# Fitting a minibinder to a Pierini chemosensory protein

The surface our binder covered, on a chemosensory protein from Pierini butterflies, was a stretch of helices and loops where hydrophobic side chains lay among charged ones. Every structure and binding effect I describe came from prediction rather than measurement.

The target sequence: MKLLLLSSLLVAAVAHKCGYFTTADDHYDVAALLKDPVQVKYHMDCFVGRRICEPFSFSYKKNMPEAIPTACLRCTDGQKHMWNIFLNGLKKDYPTEYLAFQQKYDRHHIFLDDLMKAVKDY

The starting binder, 66 residues long: METFYERLKRRVRRLRRSNPDPAAQEAELRELKAEAEESGDPDAEESADEVITAIAVAIRRKRQEQ

Predicted complex (target, then binder):
């Protein structure tokens, strides 16, 4: 266990040194989150600036101003998977929240299509 | 007629693909800023600034890895 923890920390450090975004959890179950409207609102309020973010939500929000215009250029595979599930699920099942997200990060509707394409196979 | 924002989208795609040359990326970003300023549209200038900020971070981090 301790050796595996050290190996995981070393891998994360190498990924950070090579320019990948960091998050609290690259493998958080976004699909489960999307089934709970209270949790969706909780995180969306952080992402779009309706509340001050707690550390977990902020670990994702902090990357959005770069990830969205660059179509996730510095995302890990796990982060791309989370984006894929998040954007598609939000657009499908939470259109008012998707509109709010788009108004904050892509108000001219030019970035999110490319981001969705870049992550669609993850 | 292609809008500033459609051209911005194309420039961003090119900047992502032209990844090996920071000087060429910086020249592209200067052209983007000049185009946005010439437009006289505050929304175009803000959108350009957002792209410039995002790409400049990536360029700086590549240079730090050297």
């Amino acid at each position: 266990m301790k050796l595996l923890l050290l190996s995981s920390l070393l891998v994360a450090a190498v990924a950070h040194k090579c320019g990948y975004f960091t998050t609290a959890d690259d493998h958080y179950d976004v699909a489960a989150l999307l089934k709970d409207p209270v949790q969706v609102k909780y995180h969306m309020d952080c992402f779009v600036g309706r509340r001050i973010c707690e550390p977990f939500s902020f670990s994702y929000k902090k990357n959005m101003p770069e990830a969205i215009p660059t179509a996730c250029l510095r995302c890990t595979d796990g982060q791309k998977h989370m984006w894929n599930i998040f954007l598609n699920g939000l657009k499908k099942d939470y259109p008012t929240e998707y509109l709010a997200f788009q108004q904050k990060y892509d108000r001219h509707h030019i970035f999110l299509d490319d981001l969705m394409k870049a992550v669609k196979d993850y | 007629m292609e809008t500033f924002y459609e051209r911005l989208k194309r420039r961003v795609r090119r900047l992502r693909r032209s990844n090996p040359d920071p000087a060429a990326q910086e020249a592209e970003l200067r052209e983007l800023k000049a185009e946005a300023e010439e437009s006289g549209d505050p929304d175009a200038e803000e959108s350009a600034d957002e792209v410039i900020t995002a790409i400049a971070v990536a360029i700086r981090r590549k240079r730090q890895e050297q």

Initially, the binder's helix 1 packed against target His108, Ile110 and Ala71 and formed salt bridges to Asp114. Helix 3 paired acidic side chains with target Arg107 and touched Phe111, Glu66, Pro69 and Arg74. At each step, a script introduced mutations into the best binder so far, which I call the baseline.

## Helix 1 and the binder's tail

We began in helix 1 with lysine 9 to leucine and arginine 13 to histidine. Under these mutations, predicted affinity fell sharply. Binder Lys9 had packed on target Ile110, and Arg13 had paired with target Asp114. The variant could not be placed reliably, perhaps because neither replacement offered that aspartate a dependable positive charge.

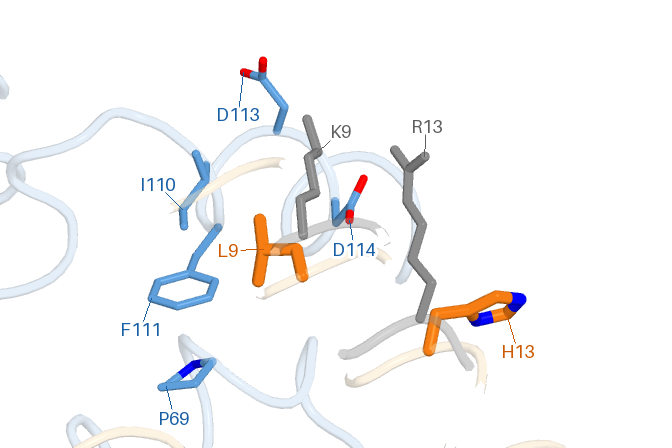
Lysine 9 to leucine and arginine 13 to histidine on the earlier pose, near target Ile110 and Asp114, with old side chains gray, new ones orange and target residues blue. These views use one predicted model apiece and draw its polar contacts as dashes; a bond that most other predictions lack is treated as absent in the text.

Next came tyrosine 5 to histidine in helix 1 and glutamate 65 to tyrosine in the tail. Modelled recognition of the target was poorer than in the baseline. Binder Tyr5 had rested on target His108 and Ile110, while Glu65 only grazed target Cys18. No convincing pose emerged; a smaller, more polar ring at position 5 may have packed less well.

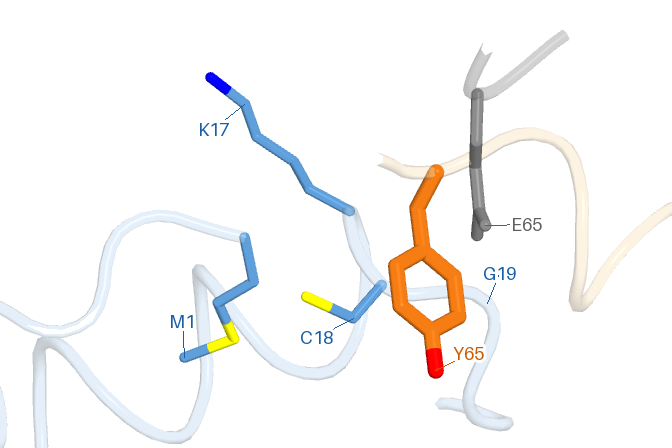
Glutamate 65 to tyrosine, near target Lys17, Cys18 and Gly19.

We then tried isoleucine 55 to methionine in helix 3 with glutamate 65 to glutamine. Our calculations indicated that the pair strongly favored complex formation, and it became the baseline. Binder Met55 packed on target Thr70, which isoleucine had scarcely reached. Gln65 settled on target Gly19, and binder Lys62 gained contact with target Arg74. A longer, flexible side chain and a neutral tail plausibly fitted more closely, though their contributions were inseparable.

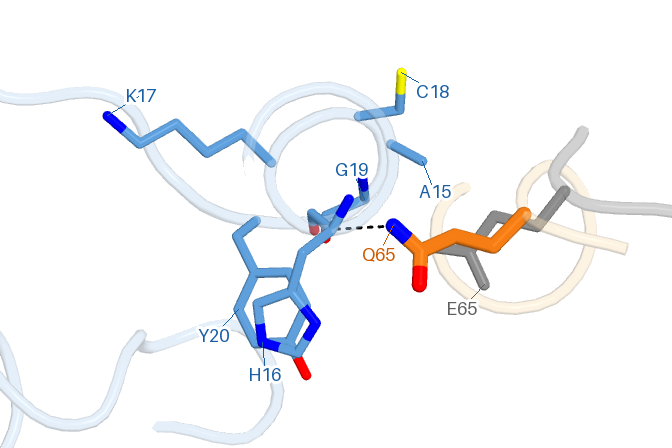
Glutamate 65 to glutamine near target Cys18, Gly19 and Tyr20, with the old binder laid onto the new pose.

## Around target Arg107 and Asp114

The next step combined lysine 9 to arginine with aspartate 43 to glutamate in helix 3. The model said this greatly weakened the interface. Yet binder Arg9 still packed on target Ile110 and added a hydrogen bond to the His109 backbone. Glu43 retained aspartate's salt bridge to target Arg107 and hydrogen bond to His108. The contacts did not explain the loss.

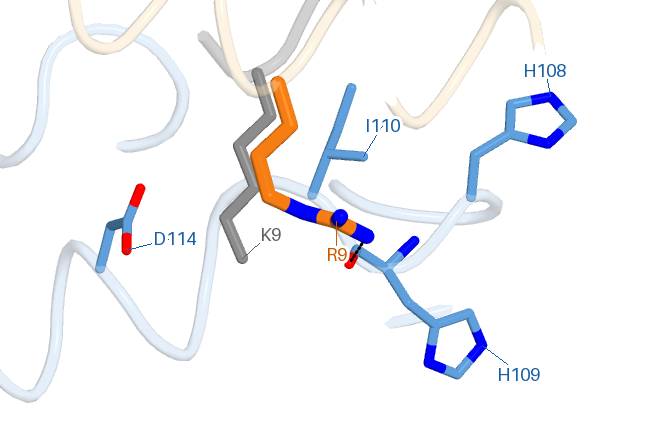
Lysine 9 to arginine, beside target His109, Ile110 and Asp114.

With arginine 16 to leucine in helix 1 and aspartate 43 to glutamine, the predicted interaction was much weakened. Binder Arg16 had lain across target Thr70 and Ala71 while pairing with Asp114. Both mutations removed a charge used in a salt bridge, a likely reason that no dependable pose remained.

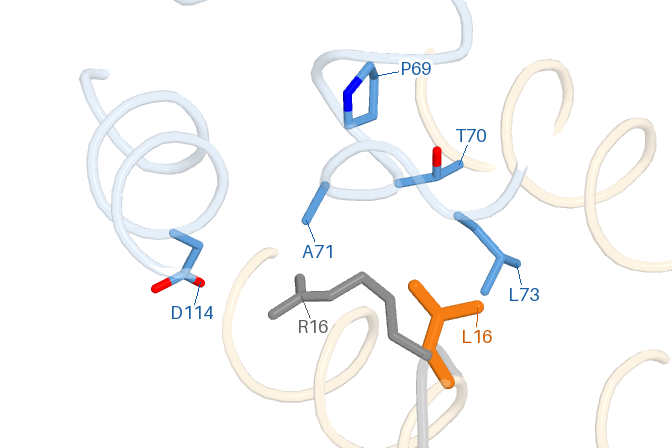
Arginine 16 to leucine on the earlier pose, near target Thr70, Ala71 and Asp114.

## The far end of helix 3 and its partners in helix 1

Under tyrosine 5 to glutamine and lysine 62 to glutamate, computed affinity dropped steeply. The old side chains had packed on target His108 and Arg74, respectively; neither replacement held a steady contact. The binder shifted, and its Asp43, Ser47 and Glu50 lost polar links to target His108 and Arg107. An acid introduced near an arginine thus did not guarantee a salt bridge.

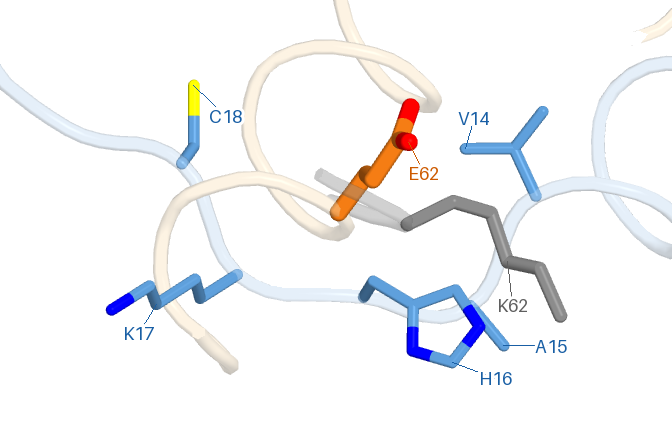
Lysine 62 to glutamate near target His16, Lys17 and Cys18, with the old binder laid onto the new pose.

In the variant with alanine 58 to glycine and arginine 61 to glutamate, predicted recognition about equalled the baseline, which we kept. Binder Gly58 traded packing on target Glu66 for a backbone hydrogen bond. Glu61 still touched target Arg74, removing the like-charge pairing without forming a salt bridge, while binder Lys62 lost its contact there. Gains and losses may have cancelled.

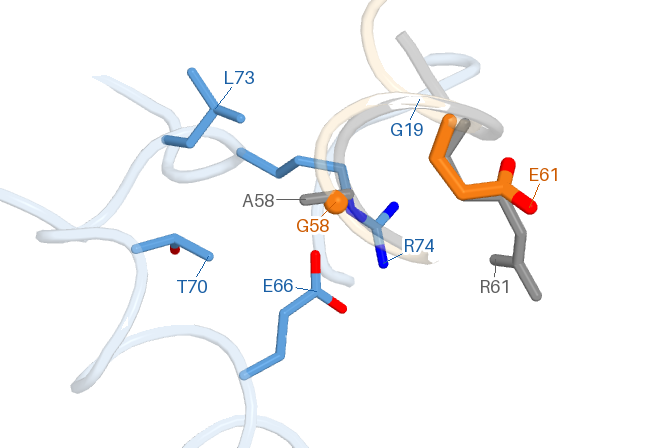
Alanine 58 to glycine and arginine 61 to glutamate, near target Glu66 and Arg74.

We next paired arginine 16 to lysine with lysine 62 to glutamate. Our calculations indicated that this strongly disfavored complex formation, and they gave no trustworthy pose. Lysine kept the charge but lacked the broad guanidinium group that may have suited target Thr70, Ala71 and Asp114. The charge reversal at binder position 62, previously against target Arg74, could equally have been responsible.

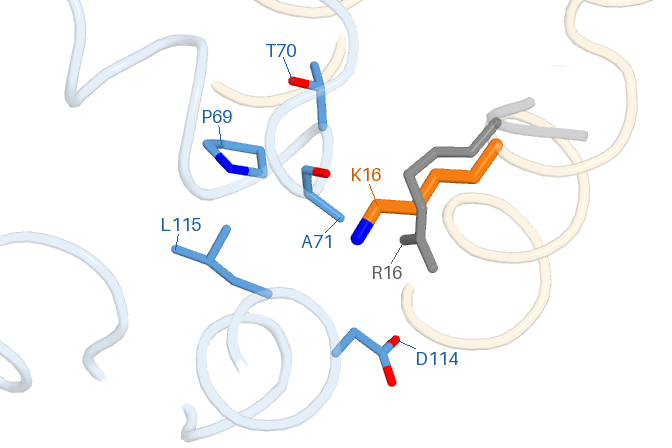
Arginine 16 to lysine on the earlier pose, near target Thr70, Ala71 and Asp114.

For arginine 61 to proline with lysine 62 to alanine, the model predicted a far weaker interface. Both positions let go of target Arg74. As the pose moved, binder Ala58 left target Glu66 and Gln65 left target Gly19. Proline, which cannot donate a backbone hydrogen bond, may have distorted the end of the helix.

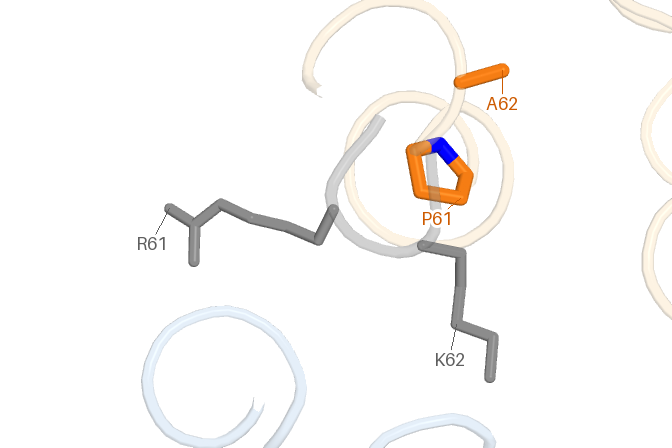
Arginine 61 to proline and lysine 62 to alanine, with the old binder laid onto the new pose.

## Target Phe111 and the surrounding surface

With valine 12 to leucine in helix 1 and serine 47 to threonine in helix 3, the modelled interaction was strengthened, and both mutations joined the baseline. Binder Leu12 packed on target Phe111, which valine had only brushed, presumably because of its longer reach. Thr47 preserved serine's hydrogen bond to target Arg107, and binder Tyr5 gained one to target His108.

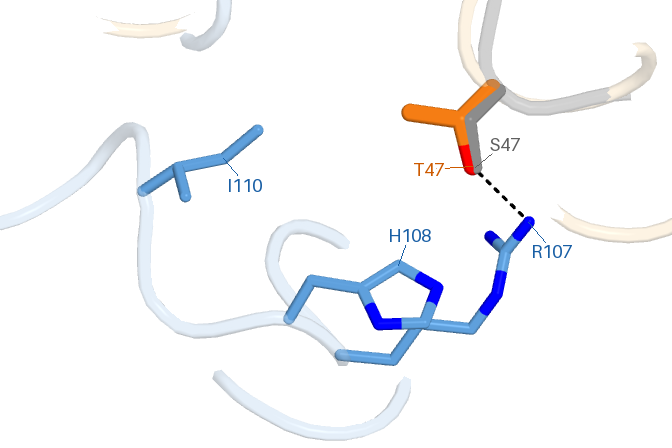
Serine 47 to threonine, beside target Arg107, His108 and Ile110.

Under arginine 16 to tryptophan and glutamine 65 to tyrosine, predicted affinity went far down. Binder Gln65 had by now been hydrogen bonding to the backbone of target Cys18, and Arg16 still paired with target Asp114. The variant found no reliable placement. Bulky rings seemed poor substitutes for these flexible polar side chains.

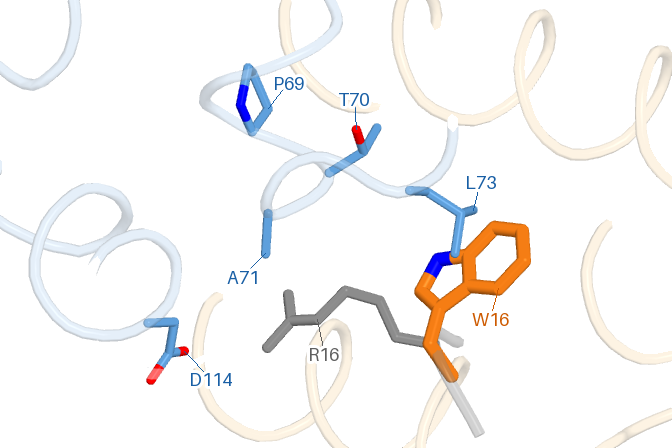
Arginine 16 to tryptophan on the earlier pose, near target Thr70, Ala71 and Asp114.

Another step brought arginine 13 to lysine, arginine 16 to histidine, glutamate 50 to glycine and lysine 62 to alanine. Computed recognition was much poorer than in the baseline. Binder positions 13 and 16 lost their salt bridges to target Asp114, and position 50, in helix 3, lost its bridge to Arg107. In the shifted pose, binder His16 touched target Leu73, and position 62 moved from Leu73 to Cys18. Binder Lys9 picked up target Asp114, apparently too little compensation, as Leu8 and Leu12 also lost their packing.

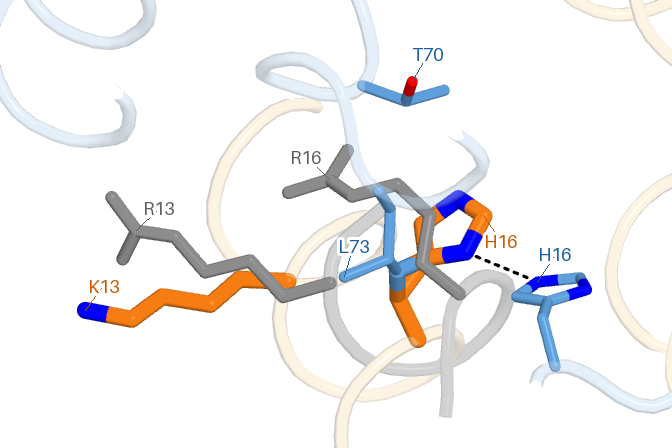
Arginine 16 to histidine and arginine 13 to lysine near target His16, Thr70 and Leu73, with the old binder laid onto the new pose.

We then combined arginine 16 to methionine, threonine 47 to aspartate, alanine 58 to tyrosine and arginine 61 to phenylalanine. Our calculations indicated that these heavily disfavored complex formation, leaving no credible pose. Methionine could not pair with target Asp114, and the new rings may have crowded target Glu66 and Arg74. Any attraction between binder Asp47 and target Arg107 was evidently insufficient.

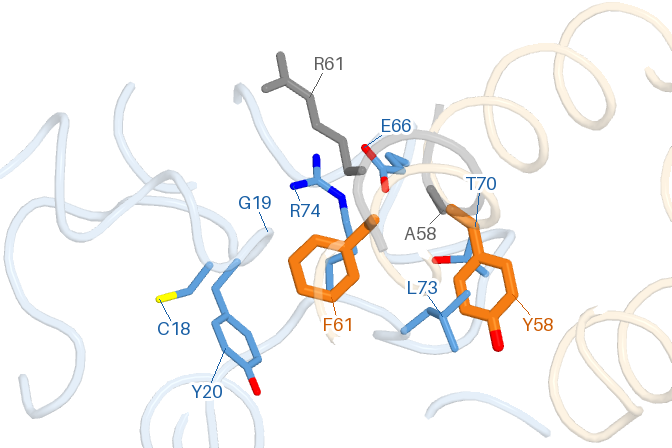
Arginine 61 to phenylalanine and alanine 58 to tyrosine on the earlier pose, near target Glu66 and Arg74.

## Target Ile110 and the interface margins

The model said that lysine 9 to leucine with glutamine 65 to arginine severely weakened the interface. The old residues had contacted target Ile110 and the Cys18–Gly19 loop, respectively, and the variant's position was uncertain. Leucine might seem a natural partner for isoleucine, but both variants carrying it fared badly, hinting that the nearby target Asp114 favored a positive side chain.

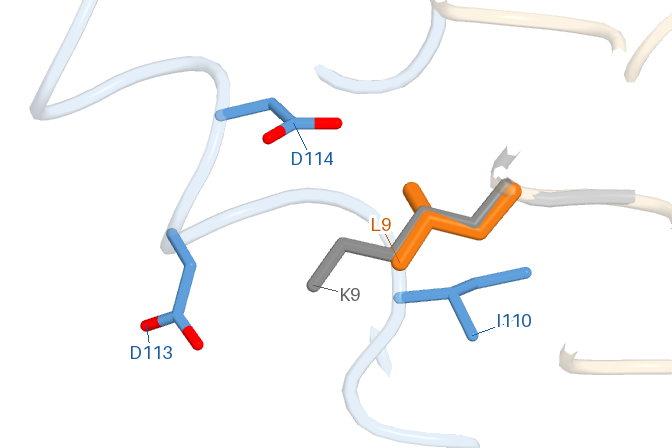
Lysine 9 to leucine on the earlier pose, near target Ile110, Asp113 and Asp114.

Next were lysine 9 to arginine, serine 18 to glycine in a loop, and, in helix 3, glutamate 46 to glutamine and valine 57 to threonine. The predicted interaction was strengthened, giving a new baseline. Binder Arg9 kept the packing on target Ile110 and added a salt bridge to Asp114. Thr57 packed on target Glu66, which valine had hardly touched, and binder Arg16 gained a hydrogen bond to the target Pro69 backbone. Gln46 gave up the bridge to target Arg107, and position 18 stayed out of steady contact. Arg9 had earlier accompanied a large predicted loss, without that salt bridge, so its value may have depended on context.

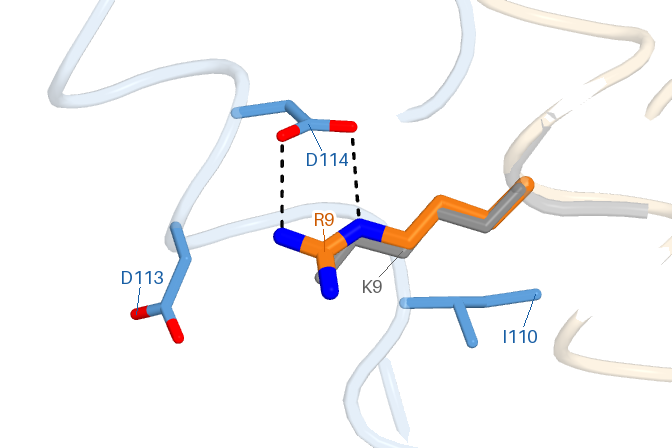
Lysine 9 to arginine, beside target Ile110, Asp113 and Asp114.

Under tyrosine 5 to asparagine, aspartate 43 to tyrosine, threonine 57 to glutamate and lysine 62 to glutamate, modelled affinity plunged. No clear pose survived. Probable costs included losing the binder's ring against target His108 and Ile110, removing a partner of target Arg107, and placing an acid beside target Glu66.

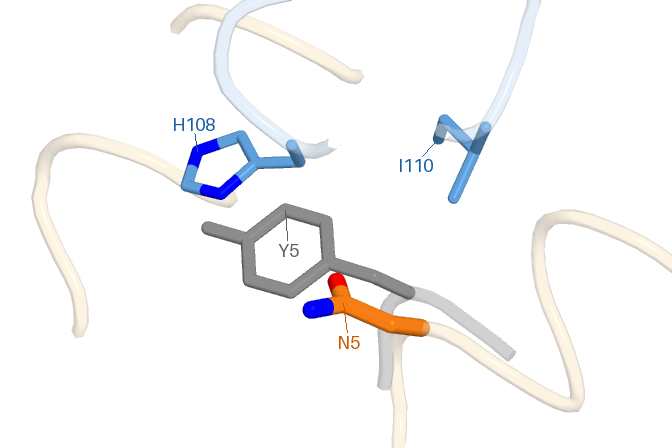
Tyrosine 5 to asparagine on the earlier pose, near target His108 and Ile110.

Within helix 1, we tried leucine 8 to valine, arginine 9 to isoleucine, arginine 13 to lysine and arginine 16 to lysine. Predicted recognition was far below the baseline, with no assured placement. Valine shortened the reach toward target Ile110, and every arginine that had paired with target Asp114 was gone, suggesting that lysine's charge alone could not hold this arrangement.

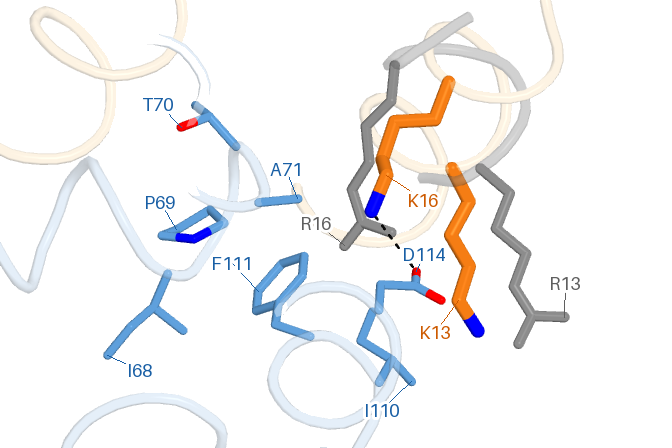
Arginine 16 to lysine and arginine 13 to lysine, near target Pro69, Ala71 and Asp114.

## What this surface wants

The best design carried Arg9, Leu12, Gly18, Gln46, Thr47, Met55, Thr57 and Gln65. It had a confidently modelled interface and was predicted to bind far better than the start.

Its sequence: METFYERLRRRLRRLRRGNPDPAAQEAELRELKAEAEESGDPDAEQTADEVITAMATAIRRKRQQQ

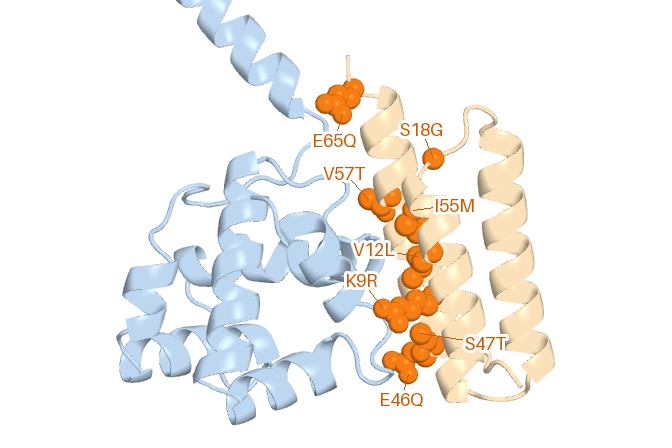
The whole final complex, with the target pale blue, the binder pale orange and side chains that differ from the start as orange spheres.

Because mutations always came in groups, these preferences remain inferences. In helix 1, the predictions favored arginines at 9, 13 and 16 facing target Asp114, tyrosine at 5 against His108, and leucines at 8 and 12 against Ile110 and Phe111.

In helix 3, they favored acids at 43 and 50 and a hydroxyl at 47 around target Arg107, while the acid at 46 appeared dispensable. Further along, they favored binder Val51 on target Phe111, Ala54 on Pro69, Met55 on Thr70, Thr57 on Glu66 and Lys62 on Arg74, with a neutral glutamine at 65 against target Gly19 and Tyr20.

They disfavored variants that replaced binder Tyr5, Arg13, Arg16 or Asp43, or that introduced an aliphatic residue at 9, proline at 61, glutamate at 62, or tyrosine or arginine at 65.